Designing a minibinder for a TerB family protein

A proline, rigid and nonpolar amid acidic neighbours, is the most distinctive residue of this site on a TerB family tellurite resistance protein from Gammaproteobacteria. The binder is a helical miniprotein of 91 residues. All structures here are predicted, and the binding verdicts are computed from their interfaces rather than measured.

Target, possibly a single domain of the protein: MLDRIRAFFVAAEADPSDDPAALHLAAAALLIEVAKADHCLDQIEIERLRDALARDWGLSGHDLADLVAAARNVSDSSVSLHEHIDLINRRFSQQRKTDLVRSLWEVACADQQIHHYEEALIRRLADLLYVSHTDFIRTKHQVLDAPRNP

Starting binder: SALERLRRRMRSYLRAYREGTLMQEAGPMYSLAMALKRFVRRAEDVPLSGEERELVERLRALADSMISVLSENYSDPAARREVAEATRELA

Co-folded model of the target and the binder:
């Protein structure tokens, strides 16, 4: 089947050789889990999650909407985050993991409060991602102290 | 090449479907759907024969079906099987 279109697209080298799509899905699934920690994924948490994904991965429009919808449904269908965490640990740099923890805090702070369940979950995820306690605390303060007076 | 990368993603997805957990299947399925969407978008800028246009529309339909399954029906084995069969036909 694809052989019929080979000659057509041979000259048009368009796609990157490495596609991080599975990593985007894994990261989005972790963000969804933090947003759902106290049972409801409300609109402001979804908006914060979308903002983080757009900023961190350069996603927009329909691609961003597709990612969010897929992450929500796959998270509801799965009982374990271990495979997402394993993929992230294999493929993310330490800086990317720290940025992800910051994004988890951004989602948790969507209503300007951090609920107990969300903080506990982010601490556990940071530990599983090998993000240091220092970075866990620093990223929390980066988010809580951002655009506010001390 | 773009075609070789697409074939690699098809093989990766079909392997994950046959041998993996639901979570192991989701990443390759999403990766293939995104690769298909990009391929189809670039085809919009190129004059195509009727046969080529028909094939591109089948790739578009597959990508849309994969996103629909991921977004709405991922727990349904029949939905996942239908997408895997469609992938196998195009490979």
């Amino acid at each position: 089947m694809l052989d019929r279109i080979r000659a057509f697209f041979v000259a048009a080298e368009a796609d990157p050789s490495d596609d991080p799509a599975a990593l985007h899905l894994a990261a989005a699934a972790l963000l969804i889990e933090v947003a759902k920690a106290d049972h409801c994924l409300d609109q402001i948490e979804i908006e914060r999650l979308r903002d983080a994904l757009a900023r961190d991965w350069g996603l927009s429009g329909h691609d961003l909407a597709d990612l969010v919808a897929a992450a929500r449904n796959v998270s509801d269908s799965s009982v374990s985050l271990h495979e997402h965490i394993d993929l992230i640990n294999r493929r993310f740099s330490q800086q990317r993991k720290t940025d992800l923890v910051r994004s988890l805090w951004e989602v948790a702070c969507a209503d300007q409060q951090i609920h107990h369940y969300e903080e506990a979950l982010i601490r556990r995820l940071a530990d599983l991602l090998y993000v240091s306690h220092t970075d866990f605390i620093r990223t929390k303060h980066q988010v809580l102290d951002a655009p506010r007076n001390p | 090449s773009a075609l070789e990368r697409l074939r690699r993603r098809m093989r990766s997805y079909l392997r994950a479907y046959r041998e993996g957990t639901l979570m192991q299947e989701a990443g390759p399925m999403y990766s293939l759907a995104m690769a298909l969407k990009r391929f189809v978008r670039r085809a919009e800028d190129v004059p195509l024969s009727g046969e080529e246009r028909e094939l591109v529309e089948r790739l578009r339909a597959l990508a849309d079906s994969m996103i629909s399954v991921l977004s709405e029906n991922y727990s349904d084995p029949a939905a996942r099987r239908e997408v895997a069969e469609a992938t196998r036909e195009l490979a």

Each candidate makes changes to the incumbent, the best binder so far, and is compared with it.

What verdict would you give Phe39His, in the binder's second helix?

Result: Strongly unfavourable; predicted binding falls sharply. Phe39 rests against the target's Ile5 and Phe9, whereas the candidate cannot be placed on the target with confidence. A smaller, polar ring probably suits that greasy patch poorly.

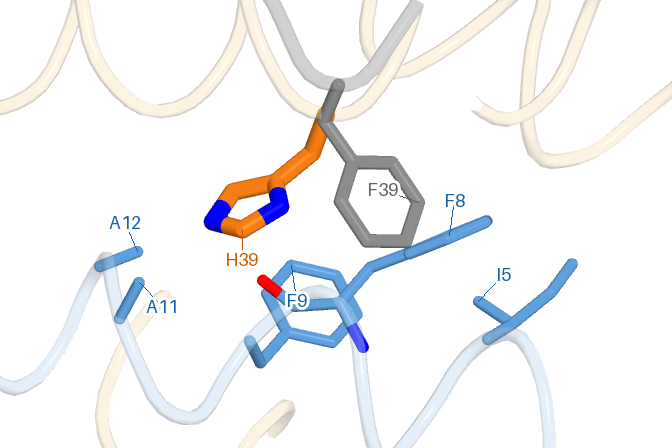
Phe39His near the target's Ile5, Phe8 and Phe9, with the old side chain gray, the new one orange and target residues blue. In every panel, a dashed line is a polar contact in that particular model; a bond that most other predictions lack is treated as absent in the text.

True or false: Arg5Met, in the first helix, weakens predicted binding.

Result: False; it barely shifts. Arg5 forms a salt bridge with the target's Glu13, lies against Pro16 and hydrogen-bonds to its backbone. Methionine touches Ser17 instead. A new salt bridge from binder Arg42 to target Asp15 may compensate, but the incumbent stays.

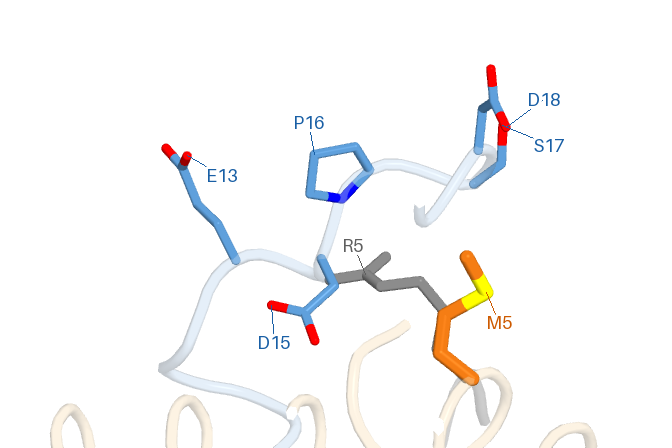
Arg5Met beside the target's Glu13, Pro16 and Ser17.

Does Asn73Met, in a binder loop, give better affinity than the incumbent has?

Result: No, poorer predicted affinity. Either side chain only grazes the target's own Asn73, so local contacts do not explain the drop. Elsewhere, binder Arg38 loses its salt bridge to target Asp19, which may contribute.

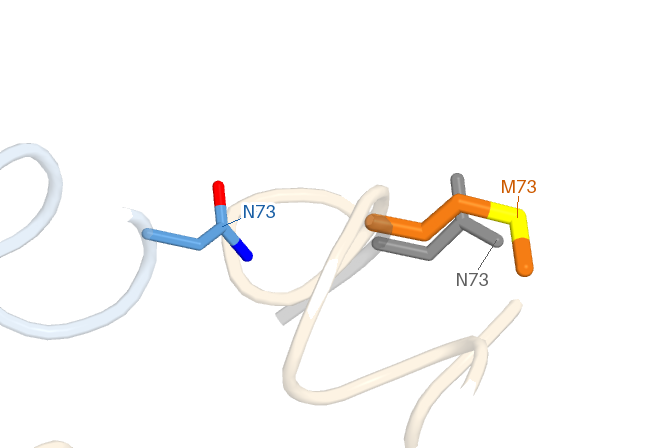
Asn73Met near the target's Asn73.

How would you judge Leu59Arg, in the third helix?

Result: Unfavourable; modelled binding goes down. Leucine meets the target's Leu2, while arginine finds no lasting partner, plausibly because its charge is a poor match for a hydrophobic neighbour. Binder Thr21 and Met23 also lose contact with target Glu83.

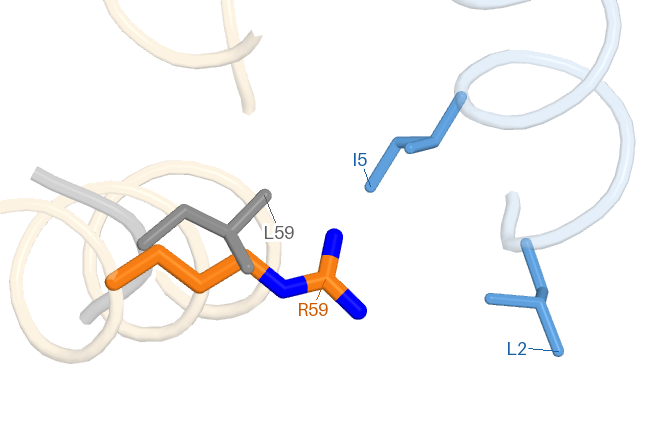
Leu59Arg near the target's Leu2 and Ile5.

True or false: Ala26Val/Arg38Ala, both in the second helix, makes a weaker binder.

Result: True, it is predicted to be weaker. Valine keeps alanine's contact with the target's Val74 and adds Leu25, but trimming Arg38 removes salt bridges to target Asp15 and Asp19. Lost charge pairing is a plausible cause, though neither change is tested alone.

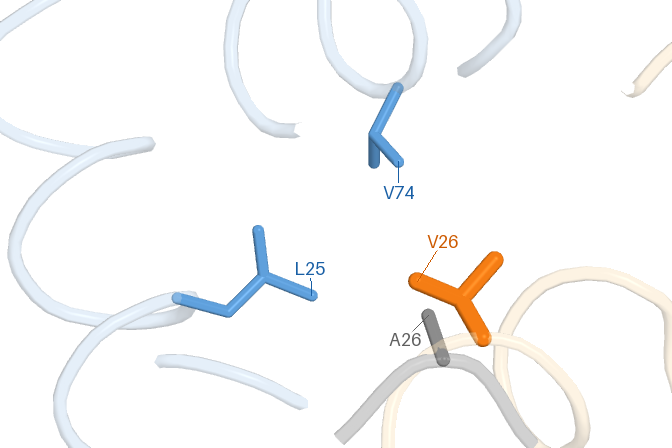
Ala26Val beside the target's Leu25 and Val74.

Does Ser71Thr, in the third helix, improve on the incumbent's affinity?

Result: Yes, better predicted affinity. Serine touches the target's Ala69; threonine also reaches Ala70, which binder Leu70 now leaves. The extra methyl group probably fits well over these small nonpolar residues. This candidate becomes the incumbent.

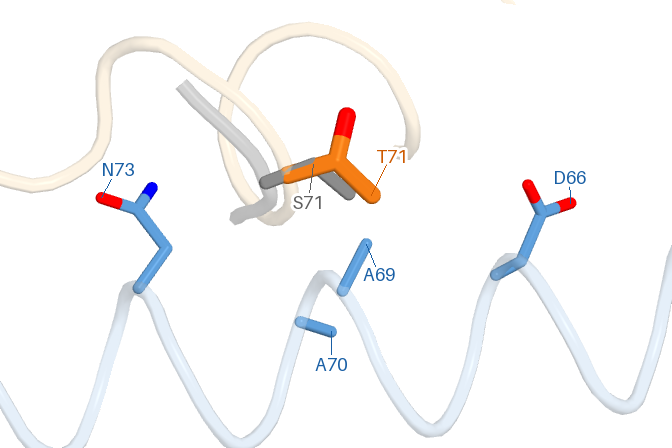
Ser71Thr beside the target's Ala69 and Ala70.

What is your verdict on Met23Gln, in the second helix?

Result: Favourable; computed binding goes up. Methionine lies against the target's Val74, Glu83 and His84. Glutamine moves to Ser78 and Ser80, hydrogen-bonding to the Ser80 backbone. An amide seems better suited to this polar edge, and the change is kept.

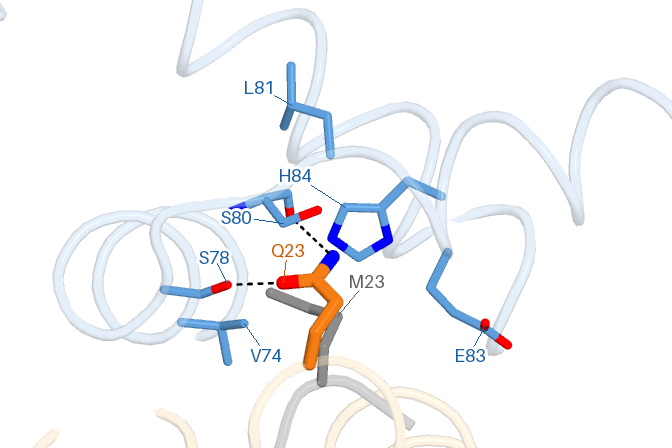
Met23Gln among the target's Val74, Ser78, Ser80, Glu83 and His84.

True or false: Pro28Ala/Tyr74Phe, in the second helix and a loop respectively, weakens binding.

Result: False, predicted binding strengthens. Tyr74 touches the target's Val74, and phenylalanine, lacking the hydroxyl, adds Val79. Binder position 28 has no stable target contact before or after, though replacing proline may steady its helix. The credit cannot be divided, and both changes carry forward.

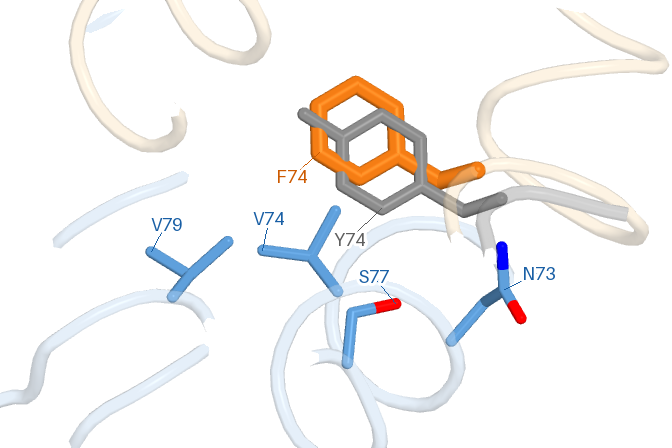
Tyr74Phe beside the target's Val74 and Val79.

Does Ala2Phe/Phe74Met, in the first helix and that same loop, raise affinity?

Result: No, expected affinity is poorer. Ala2 makes a backbone hydrogen bond with the target's Phe9, while the new ring leans on Phe9 and Asp15. Met74 gives up the target's Val74 and Val79 and merely brushes Asn73. Losing that hydrophobic cover may be the cost, although either change could be responsible.

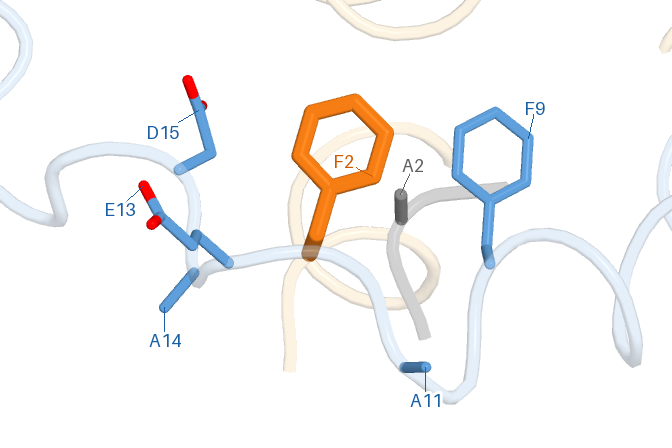
Ala2Phe near the target's Phe9 and Asp15.

What verdict fits Glu52Trp/Leu70Trp, both in the third helix?

Result: Strongly unfavourable; predicted binding drops steeply. In the incumbent, Glu52 touches the target's Ile5, and the Leu70 backbone hydrogen-bonds to target Asn73. The candidate has no reliable bound arrangement. One or both bulky rings may not fit, but the cause is uncertain.

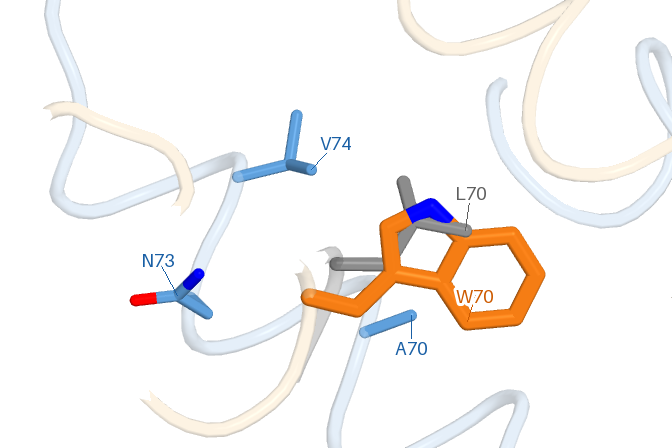
Leu70Trp, overlaid on the earlier design's pose, near the target's Ala70, Asn73 and Val74.

True or false: Glu72Ala, in the third helix, loosens the binder's hold.

Result: False; modelled binding hardly moves. Glutamate and alanine both just skim the target's Asn73, so the charge appears to contribute little. The incumbent stays.

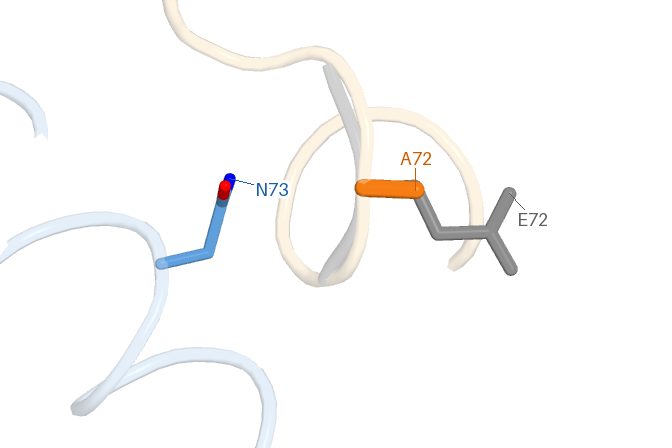
Glu72Ala near the target's Asn73.

Does Arg8Leu/Arg9Phe, in the first helix, bring better affinity?

Result: Yes, better computed affinity. Arg8 has no settled partner, whereas leucine meets the target's Pro16. Binder Phe9 gives up arginine's salt bridge to Asp19 and hydrogen bond to the Pro16 backbone, but lies across Asp15, Pro16 and Asp19. Binder Ser12 also reaches Pro16, and Ser31 gains a hydrogen bond to the target's Ala22 backbone. Covering the proline with nonpolar groups probably helps, and the pair is adopted together.

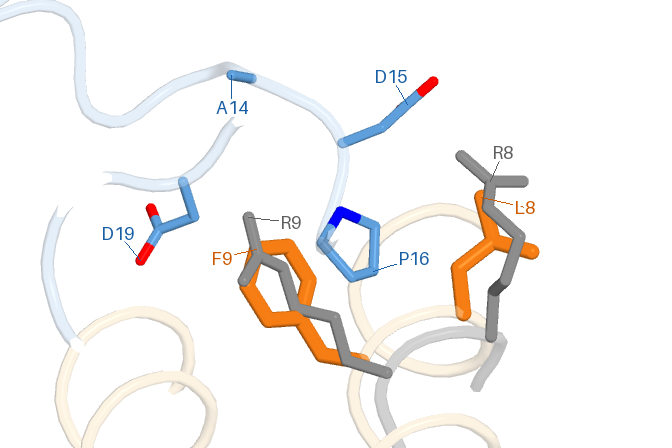
Arg8Leu/Arg9Phe around the target's Asp15, Pro16 and Asp19.

How would you rate Arg5Tyr/Phe9Met, in the same helix?

Result: Neutral; predicted binding is flat. Tyrosine trades arginine's contacts with the target's Glu13 for Ala14, Pro16 and a hydrogen bond to Asp19. Methionine retains Pro16 and Asp19 but drops Asp15, and binder Arg42 loses its salt bridge to Glu13. Gains and losses may cancel, and the incumbent stays.

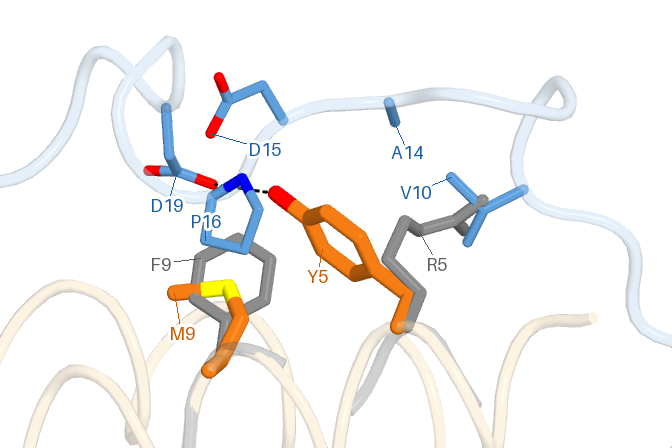
Arg5Tyr/Phe9Met near the target's Ala14, Pro16 and Asp19, with the old binder overlaid on the new pose.

True or false: Glu72Leu, in the third helix, makes a weaker binder.

Result: False; expected binding is little changed. Like glutamate and alanine, leucine scarcely reaches the target's Asn73, suggesting that this position lies at the fringe of the interface. The change is not kept.

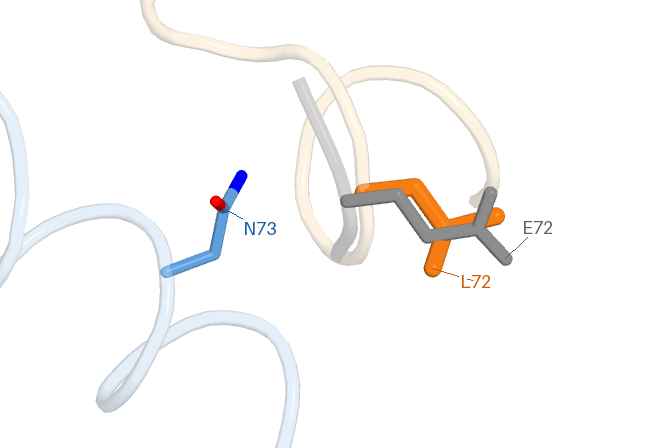
Glu72Leu near the target's Asn73.

Does Ser31Trp, in the second helix, give better affinity than the incumbent has?

Result: No, far poorer predicted affinity. Serine hydrogen-bonds to the target's Asp19 and the Ala22 backbone. Tryptophan loses these bonds and meets Ala21 instead. The whole binder shifts, shedding contacts with target Glu13 and Glu83, probably because the ring is too large for this space.

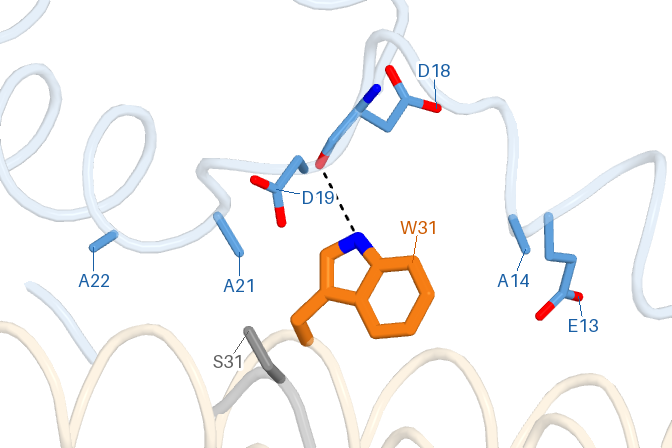
Ser31Trp near the target's Asp19, Ala21 and Ala22.

The best design carries Arg8Leu/Arg9Phe/Met23Gln/Pro28Ala/Ser71Thr/Tyr74Phe. It is predicted to bind far better than the starting binder, with a confidently modelled interface.

Final binder: SALERLRLFMRSYLRAYREGTLQQEAGAMYSLAMALKRFVRRAEDVPLSGEERELVERLRALADSMISVLTENFSDPAARREVAEATRELA

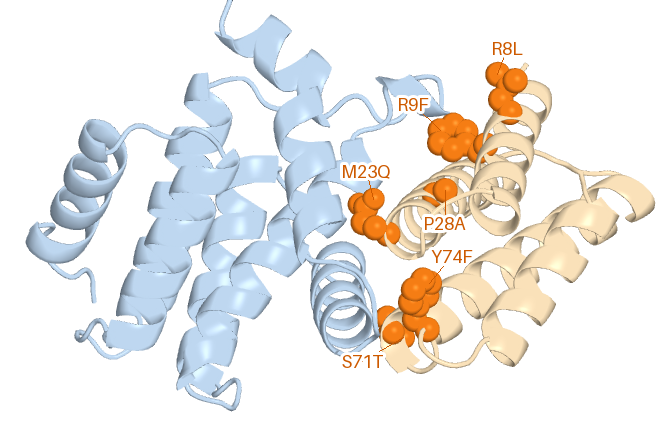
The final complex, with the target pale blue, the binder pale orange and side chains that differ from the start as orange spheres.

What does this target want? The predictions favour nonpolar side chains at binder positions 8 and 9 over its Pro16, threonine at 71 over its Ala69 and Ala70, and phenylalanine at 74 against its Val74 and Val79, though the evidence for 8, 9 and 74 comes from paired changes. They favour a small hydrogen-bonding residue at 31 and glutamine at 23, which in the final model touches target Val79 and Glu83 and hydrogen-bonds to His84.

The models also retain binder Tyr30 against target Ala21, Leu25 and Leu67, and positive charges facing the target's acidic residues: Lys37 with Asp63 and Asp66, Arg41 with Asp63, Arg38 with Asp19, and Arg42 with Glu13. None of these binder residues is tested on its own.

Binder positions 5 and 72 appear tolerant. The predictions argue against tryptophan at 31, histidine at 39, arginine at 59 and methionine at 73, and against the pairs Ala26Val/Arg38Ala, Ala2Phe/Phe74Met and Glu52Trp/Leu70Trp.